# Substitutions in a minibinder against FlgN

The starting design is a 66-residue minibinder with two helices joined by a loop. Its second helix lies along the helices of the target, the FlgN protein from Lachnospiraceae bacterium MD335, and supplies most of the contacts, with support from the first helix and the loop.

Target sequence: MDYRKTYELILNNLCSAYRKMLSMLDKIDGFDRLLNDVSDERRPDANLVYAIAAQKERMIAQLDSISVEVEELHVKLENMMSICQQIEELPMYKYLENLQLLTYYRINAIMNEEAVTTPQVIDKLTACKESMELDLMISEVPKEQRQIFMFVPDKK

Starting binder sequence: MDEEEELEELIEEFEEEHDELKEAMIELKKSGKPDGPSTAEIVKAMPTMWRYYRLAIRMVIKAFAE

Predicted structure:
């Protein structure tokens, strides 16, 4: 029985899907770094923050879609492996296992990195927002009255 | 609910989700599989991981652009 064409296609599609996932994850990692850089600016550009967030969401939406495809392909592969036990010995199957582990570790690394950096970005952006709101209030007060306004207590 | 309360709830959810994911990953590592987690375990965890990344996005947007 010649199942070679079928299981080679399944293996190729799985490898391609995991490579696409790694590409999306690398982009998410890059956008996380860019967001951190933007949060360090004196006046962070709100449009740039929104654009970064939109790109991350686009990558995550692709990850969702690829995850569904990967799950379906693994079911097909398991069915083929129940018939063709030699598949586990193939170099492409070993490569798939390595791609899967690399993807798993990359996902975990991004999760751990975001757990540290996201709160820091939020603190920096919140502080910038409060400073910009204070500057706007001061700029609308007549010049001779600005010192009085600046001594009004603000909430902490 | 106001925006400050919404952000605090998102931060709390983010921290809870992160702790749950770390515990799940530790449990998978301890499952007695010397080569690490199985294919099924990895694939099953993926939707939760994507939800975690989305929470990070929502927190940033809520903190700054609203």

The binder's Met46, Met49, Trp50 and Tyr53 gather around target Ile107, while binder Arg54 meets an acidic patch. Binder Thr39 and Phe64 touch the target near opposite ends of the second helix. Every structure and binding outcome here is computed, with no experimental measurement behind it.

## 1. Ala56 to Met

Q: Binder Ala56, in the second helix, only grazes target Glu114 and Thr118. Does Ala56 to Met weaken predicted binding?

A: Yes, it is weaker, and the starting design stays. Methionine makes fuller contact with both residues, and the backbone of binder Phe64 gains a hydrogen bond to target Tyr50. These gains do not explain the decline, though the longer side chain may fit awkwardly.

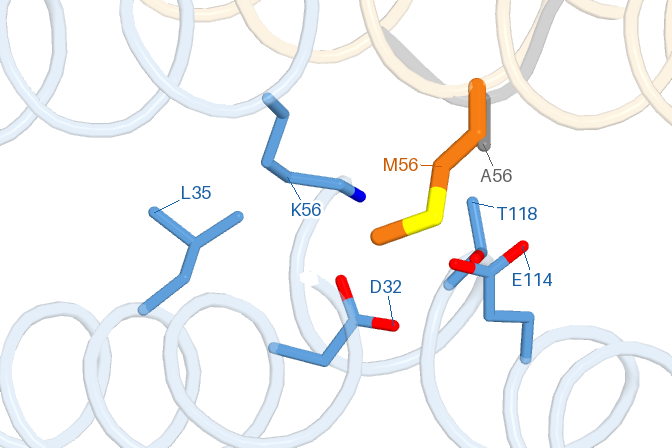
Ala56 to Met near target Glu114 and Thr118, with the old side chain gray, the new one orange and target residues blue. In every panel, a dashed line is a polar contact in that particular model; the description keeps to bonds found in a majority of the models.

## 2. Tyr52 to Glu, Val60 to Leu

Q: In the second helix, Tyr52 rests on target Met111 and hydrogen-bonds to the backbone of Met111 and Ala115, while Val60 touches target Leu35. Should I prioritize Tyr52 to Glu with Val60 to Leu?

A: No, predicted binding falls sharply, and the binder cannot be placed reliably. Losing the ring and its hydroxyl is a plausible cause, but leucine could also crowd its site.

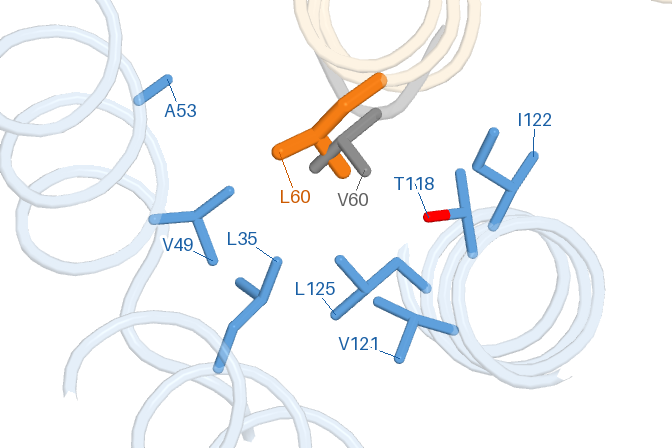
Val60 to Leu among target Leu35, Val49 and Ile122.

## 3. Val43 to Phe

Q: Val43, early in the second helix, leans on target Glu71. Would the Val43 to Phe variant bind more weakly or more strongly than the best design so far?

A: Far more weakly, by prediction. Its pose is uncertain, but a site that suits compact valine may lack room for an aromatic ring.

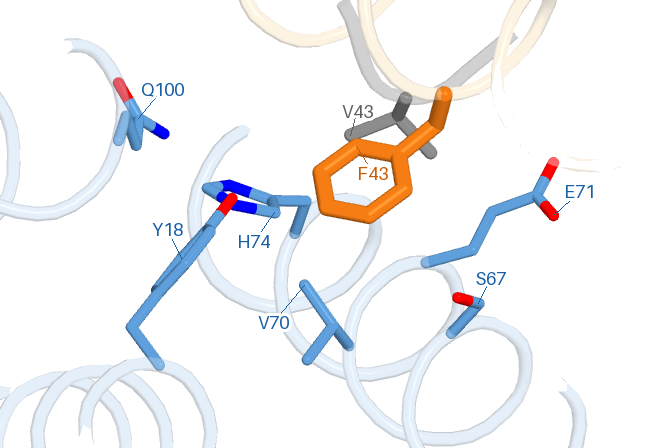
Val43 to Phe beside target Val70, Glu71 and His74.

## 4. Ile61 to Trp

Q: Ile61, late in the second helix, touches target Ala53. Does Ile61 to Trp leave predicted binding intact?

A: Yes, essentially untouched, and it is not adopted. Tryptophan keeps the same partner. Binder Phe64 gains contact with target Tyr50, while binder Tyr52 loses its hydrogen bond to target Ala115. The extra bulk appears tolerated but unproductive.

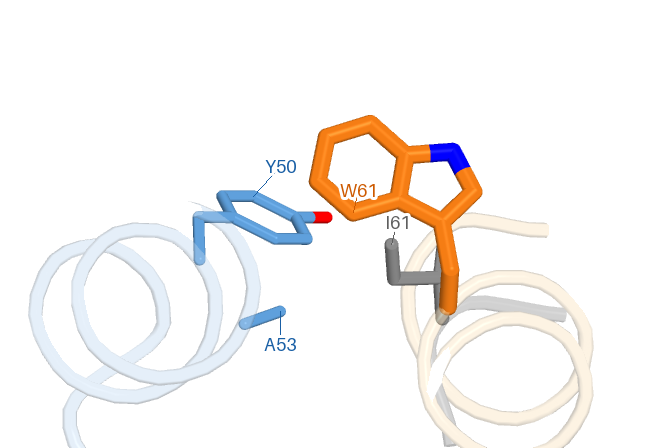
Ile61 to Trp beside target Tyr50 and Ala53.

## 5. Thr39 to Ser, Arg54 to Ile

Q: Thr39 touches target His74 and Gln100, hydrogen-bonding to the latter. Arg54 lies against target Glu57 and Ile60 and forms salt bridges with Glu57 and Asp64. Does Thr39 to Ser with Arg54 to Ile disrupt association?

A: Yes, modelled association is weaker, with no dependable pose. Serine retains a hydroxyl, whereas isoleucine cannot pair with acids, so the lost charge is the likelier cause, although neither substitution is isolated.

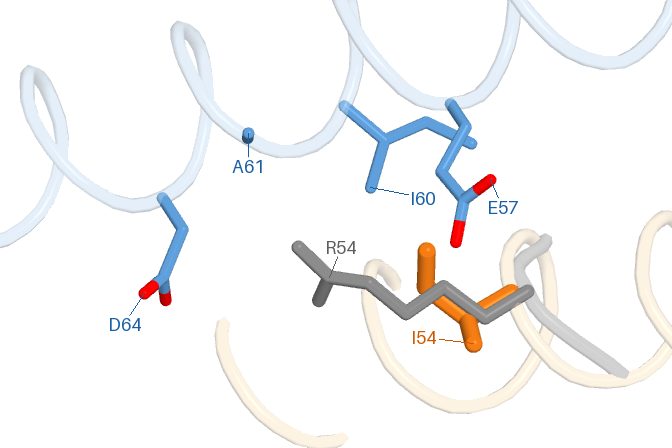
Arg54 to Ile near target Glu57, Ile60 and Asp64.

## 6. Tyr53 to Lys, Ala63 to Asp

Q: Tyr53 contacts target Leu25, Ile60 and Ile110 and hydrogen-bonds to the backbone of Ile107. Farther along the second helix, Ala63 meets target Ile122. Does Tyr53 to Lys with Ala63 to Asp raise, lower or preserve predicted binding?

A: It lowers it greatly, leaving the binder's placement unresolved. Both substitutions put charges where the partners are hydrophobic, and stripping water from either charge is probably costly.

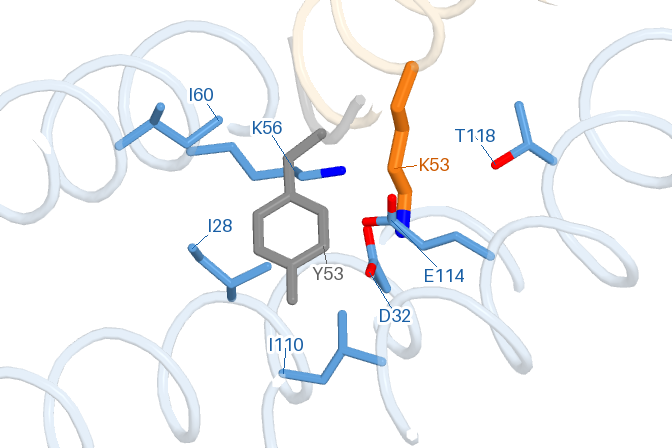
Tyr53 to Lys, with the variant laid onto the earlier design's pose, near target Ile28, Ile60 and Ile110.

## 7. Thr39 to Leu

Q: Thr39 sits against target His74 and Gln100, with a hydrogen bond to Gln100. Does Thr39 to Leu make a weaker binder?

A: Yes, it is predicted to be weaker. Leucine keeps both neighbours and bonds to Gln100 through its backbone, but binder Met46 loses target Ile107. A larger side chain here may nudge the helix out of position.

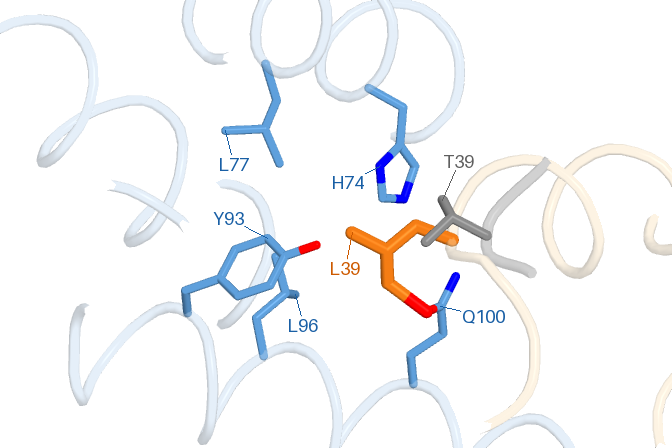
Thr39 to Leu near target His74 and Gln100.

## 8. Met49 to Glu

Q: Met49, midway along the second helix, covers target Ile107 and Met111. Should I prioritize Met49 to Glu?

A: No, expected binding drops steeply, and no trustworthy pose emerges. The likely problem is a carboxylate facing two nonpolar side chains that cannot compensate its charge.

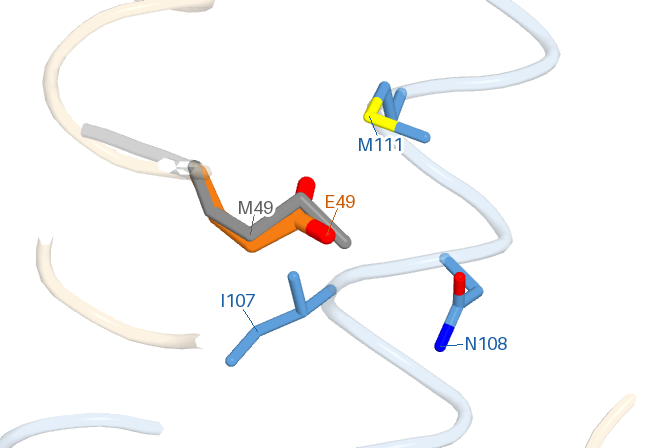
Met49 to Glu beside target Ile107, Asn108 and Met111.

## 9. Phe14 to His, Met49 to Lys, Val60 to Ala

Q: Phe14, in the first helix, touches target Ala115 and Thr118. Met49 meets target Ile107 and Met111, and Val60 meets target Leu35. Would combining Phe14 to His, Met49 to Lys and Val60 to Ala give weaker or stronger binding?

A: Much weaker, the prediction says, and the new contacts are uncertain. All three substitutions reduce hydrophobic character. A charge at position 49 is again suspect, but the others may contribute.

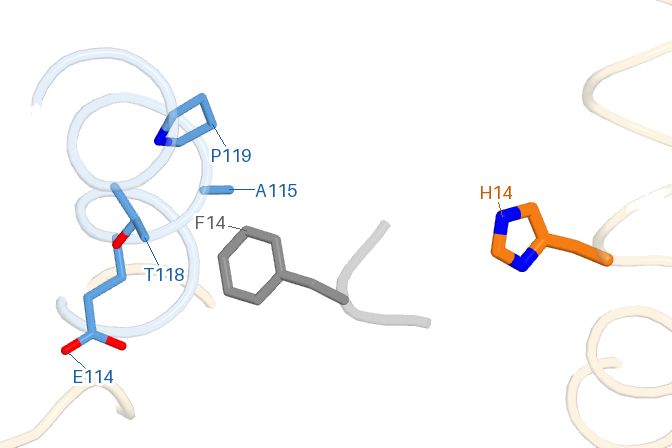
Phe14 to His, with the variant laid onto the earlier design's pose, near target Ala115 and Thr118.

## 10. Ile42 to Thr, Tyr52 to Thr

Q: In the second helix, Ile42 contacts target Gln100 and Tyr104, and Tyr52 engages target Met111 and Ala115. Does Ile42 to Thr with Tyr52 to Thr leave binding intact?

A: No, predicted binding is severely impaired, without a settled pose. Threonine offers less nonpolar surface than isoleucine and is probably too short to make tyrosine's hydrogen bonds. Either loss could matter.

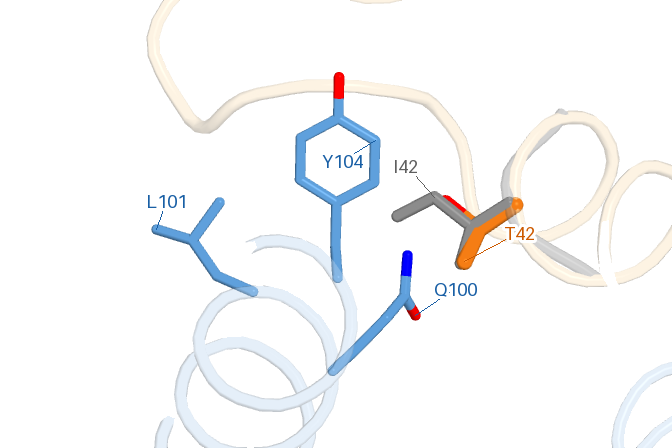
Ile42 to Thr beside target Gln100, Leu101 and Tyr104.

## 11. Glu4 to Ser

Q: Glu4, early in the first helix, has no lasting contact with the target. Does Glu4 to Ser disrupt association?

A: No, modelled association is about the same. Serine finds no steady partner either, which probably explains the indifference. The starting design remains the best design so far.

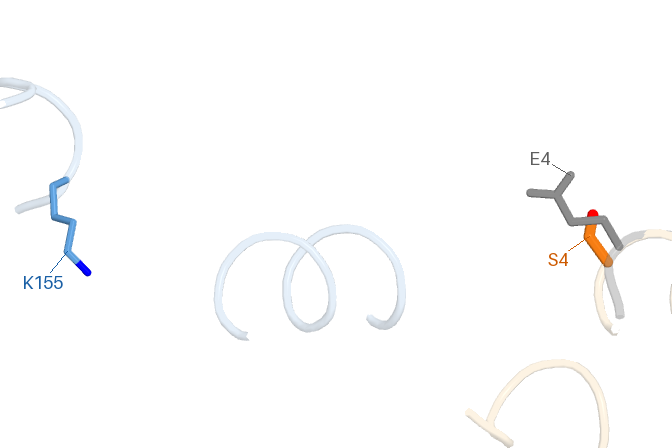
Glu4 to Ser, shown with target Lys155.

## 12. Pro37 to Val

Q: Pro37, in the binder's loop, touches target Tyr104. Does Pro37 to Val raise, lower or preserve predicted binding?

A: It raises it, and the substitution is carried forward. Valine reaches target Leu101 as well as Tyr104. Binder Leu7 now meets target Ile122, binder Lys22 meets target Met111, and the backbone of binder Met25 hydrogen-bonds to target Tyr104, although some central contacts of the second helix disappear. Replacing rigid proline may let the loop cover more hydrophobic surface and the first helix settle closer.

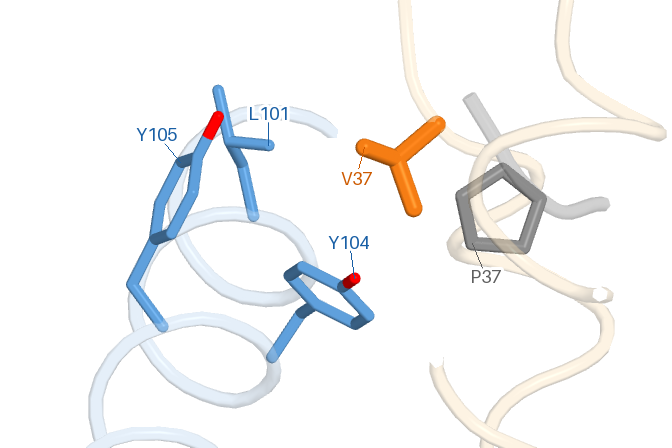
Pro37 to Val near target Leu101, Tyr104 and Tyr105.

## 13. Met46 to Leu, Met49 to Leu

Q: In the second helix, Met46 now touches target Met21 and Ser67, and Met49 touches target Ile107. Does Met46 to Leu with Met49 to Leu make a weaker binder?

A: No, a stronger one is predicted, and both substitutions are kept. The leucines retain those partners. Binder Leu21 gains target Ile107 and binder Met59 gains target Thr118, while a few contacts lapse, including the Met25 hydrogen bond. Leucine may supply similar hydrophobic surface with less flexibility to lose on binding, though the credit belongs to the pair.

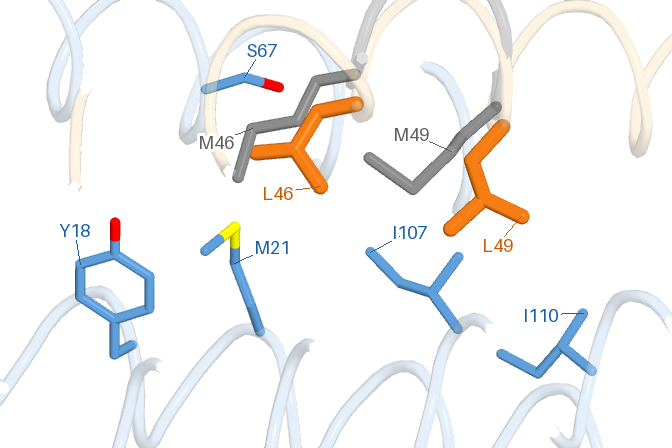
Met46 to Leu and Met49 to Leu near target Met21, Ser67 and Ile107.

## 14. Lys22 to Val

Q: Lys22, in the first helix, lies against target Met111. Should I prioritize Lys22 to Val?

A: No, computed binding falls far below that of the best design so far, and the pose becomes unreliable. Short, branched valine has less reach and favors helices less than lysine, so it may unsettle the binder itself.

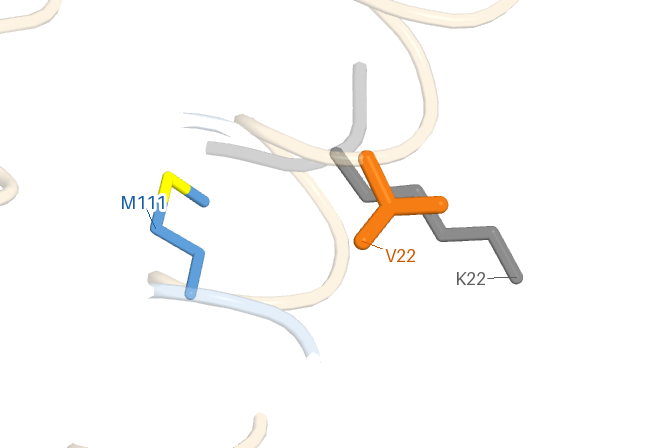
Lys22 to Val beside target Met111.

## 15. Leu28 to Phe, Phe64 to Leu

Q: Leu28, in the first helix, touches target Tyr104. Phe64 nestles among target Pro44, Ala46, Val49, Leu125, Lys129 and Met132, its backbone bonding to Tyr50. Would Leu28 to Phe with Phe64 to Leu bind more weakly or more strongly?

A: Far more weakly, by prediction, with no clear placement. Leucine may underfill the broad pocket at position 64, or phenylalanine may fit poorly at 28. This variant cannot separate the two.

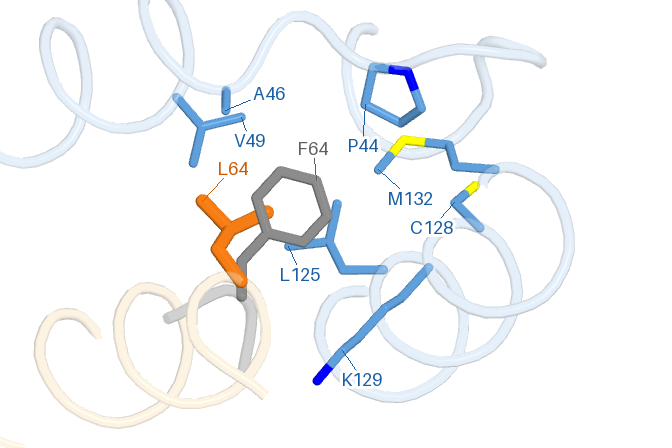
Phe64 to Leu among target Pro44, Val49, Leu125 and Met132.

## 16. Thr39 to Ala, Tyr53 to Met, Ala65 to Val

Q: Thr39 still touches target His74 and hydrogen-bonds to Gln100. Tyr53 contacts target Leu25, Ile28, Ile60, Ile110 and Glu114. Ala65, ending the second helix, bonds through its backbone to target Lys129. Do Thr39 to Ala, Tyr53 to Met and Ala65 to Val leave binding intact?

A: Yes, and predicted binding improves, so all three are carried forward. Ala39 only brushes its neighbours, Met53 keeps target Ile28, Ile60 and Ile110, and Val65 reaches target Val49 and Tyr50. Target Asp64 trades its salt bridge with binder Arg54 for a hydrogen bond with binder Trp50. Flexible methionine and valine's added nonpolar surface may outweigh the lost polar bonds, but no single substitution can claim the gain.

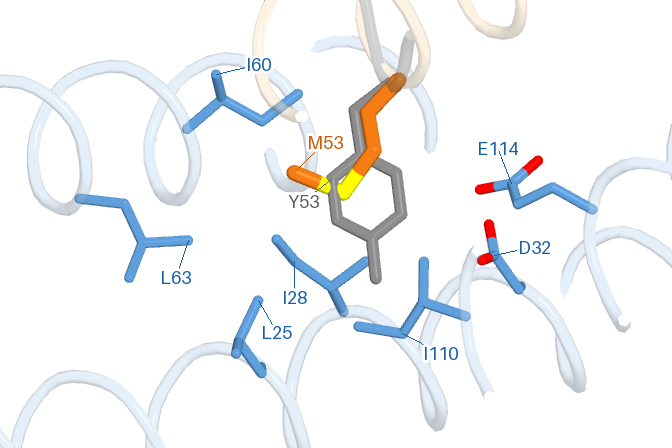
Tyr53 to Met among target Ile28, Ile60 and Ile110.

## 17. His18 to Phe, Lys29 to Arg

Q: In the first helix, His18 touches target Met111, and Lys29 now touches target Tyr104. Does His18 to Phe with Lys29 to Arg disrupt association?

A: No, predicted association is about level, and neither is kept. Arginine stays on Tyr104, and phenylalanine adds target Ala115. Losses elsewhere, including binder Met53's contact with target Ile110, may offset that gain.

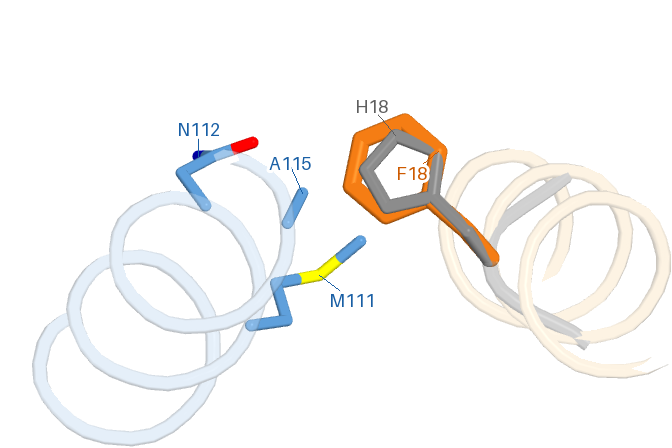
His18 to Phe near target Met111, Asn112 and Ala115.

## 18. Glu4 to Lys, Leu28 to Phe

Q: Glu4 has no steady partner, and Leu28 rests on target Tyr104. Does Glu4 to Lys with Leu28 to Phe raise, lower or preserve predicted binding?

A: It lowers it greatly. Lys4 forms a salt bridge with target Asp123, but Phe28 holds no lasting contact, and binder Phe14 and His18 lose contacts around target Met111, Glu114 and Ala115. The first helix may have shifted. Both variants containing Phe28 fare very poorly, which casts suspicion on it without isolating it.

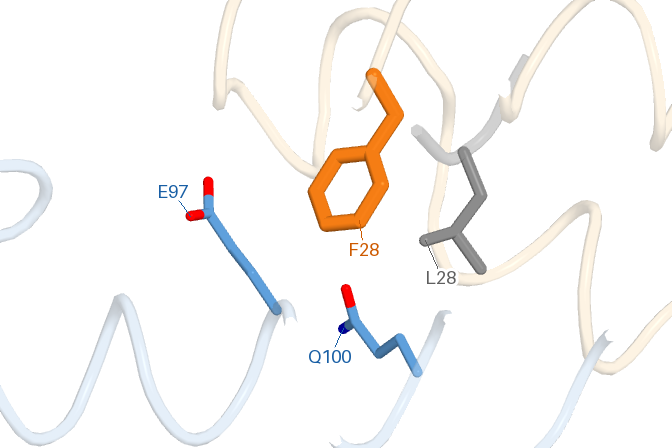
Leu28 to Phe, with the old binder laid onto the new pose, near target Glu97 and Gln100.

## 19. His18 to Phe

Q: His18 sits against target Met111. Does His18 to Phe alone make a weaker binder?

A: No, predicted binding is essentially unchanged, and histidine stays. Phenylalanine again adds target Ala115, with the same losses as in variant 17, suggesting that Arg29 does little there. One loss is binder Lys22's contact with target Met111, so that contact alone hardly explains the steep fall in variant 14.

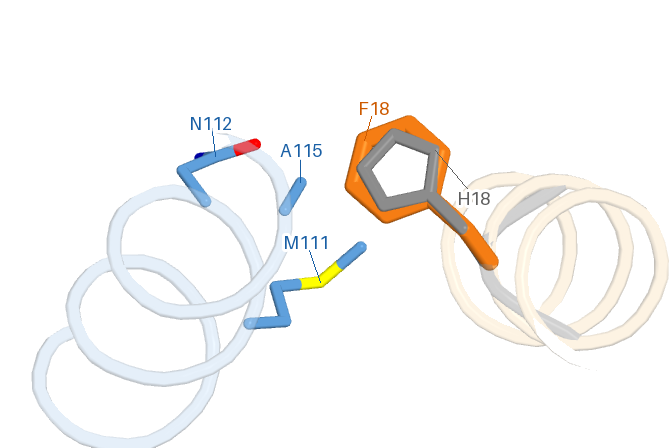
His18 to Phe beside target Met111, Asn112 and Ala115.

## The best design and what the target wants

Variant 16 is the best overall, with predicted binding far better than the start. It carries Pro37 to Val, Thr39 to Ala, Met46 to Leu, Met49 to Leu, Tyr53 to Met and Ala65 to Val.

Final binder sequence: MDEEEELEELIEEFEEEHDELKEAMIELKKSGKPDGVSAAEIVKALPTLWRYMRLAIRMVIKAFVE

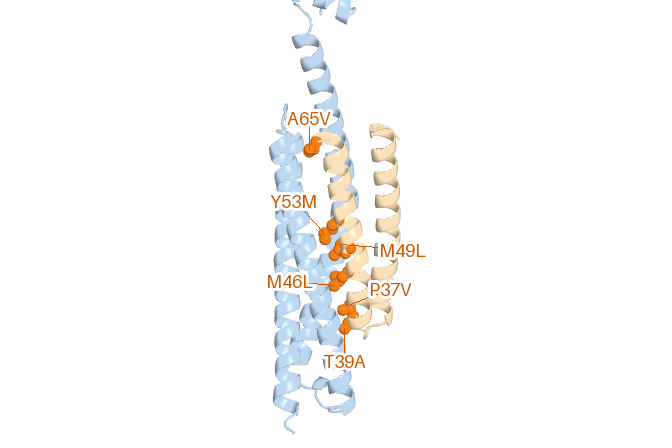
The whole final complex, with the target pale blue, the binder pale orange and the side chains that differ from the start as orange spheres.

The predictions favor a long hydrophobic face on the binder's second helix: leucines at 46 and 49 against target Met21 and Ile107, methionine at 53 among target Ile28, Ile60 and Ile110, and valine at 65 against target Val49 and Tyr50. In the loop, valine at 37 covers target Leu101 and Tyr104 and is the only gain traced to a single substitution.

The favored design also retains Trp50 and Arg54 at the target's acidic patch, Tyr52 bonding to the target backbone, Phe64 in its pocket, and Phe14, Lys22 and Leu28 on the first helix. Support for most of these comes from combined substitutions or, for Trp50, contacts alone.

The predictions disfavor charge on the hydrophobic face, most clearly at binder position 49, along with bulkier side chains at 39, 43, 56 and probably 28, and valine at 22. Larger rings at 18 and 61 bring no expected benefit, so added size seems useful only where the target has room and a matching surface.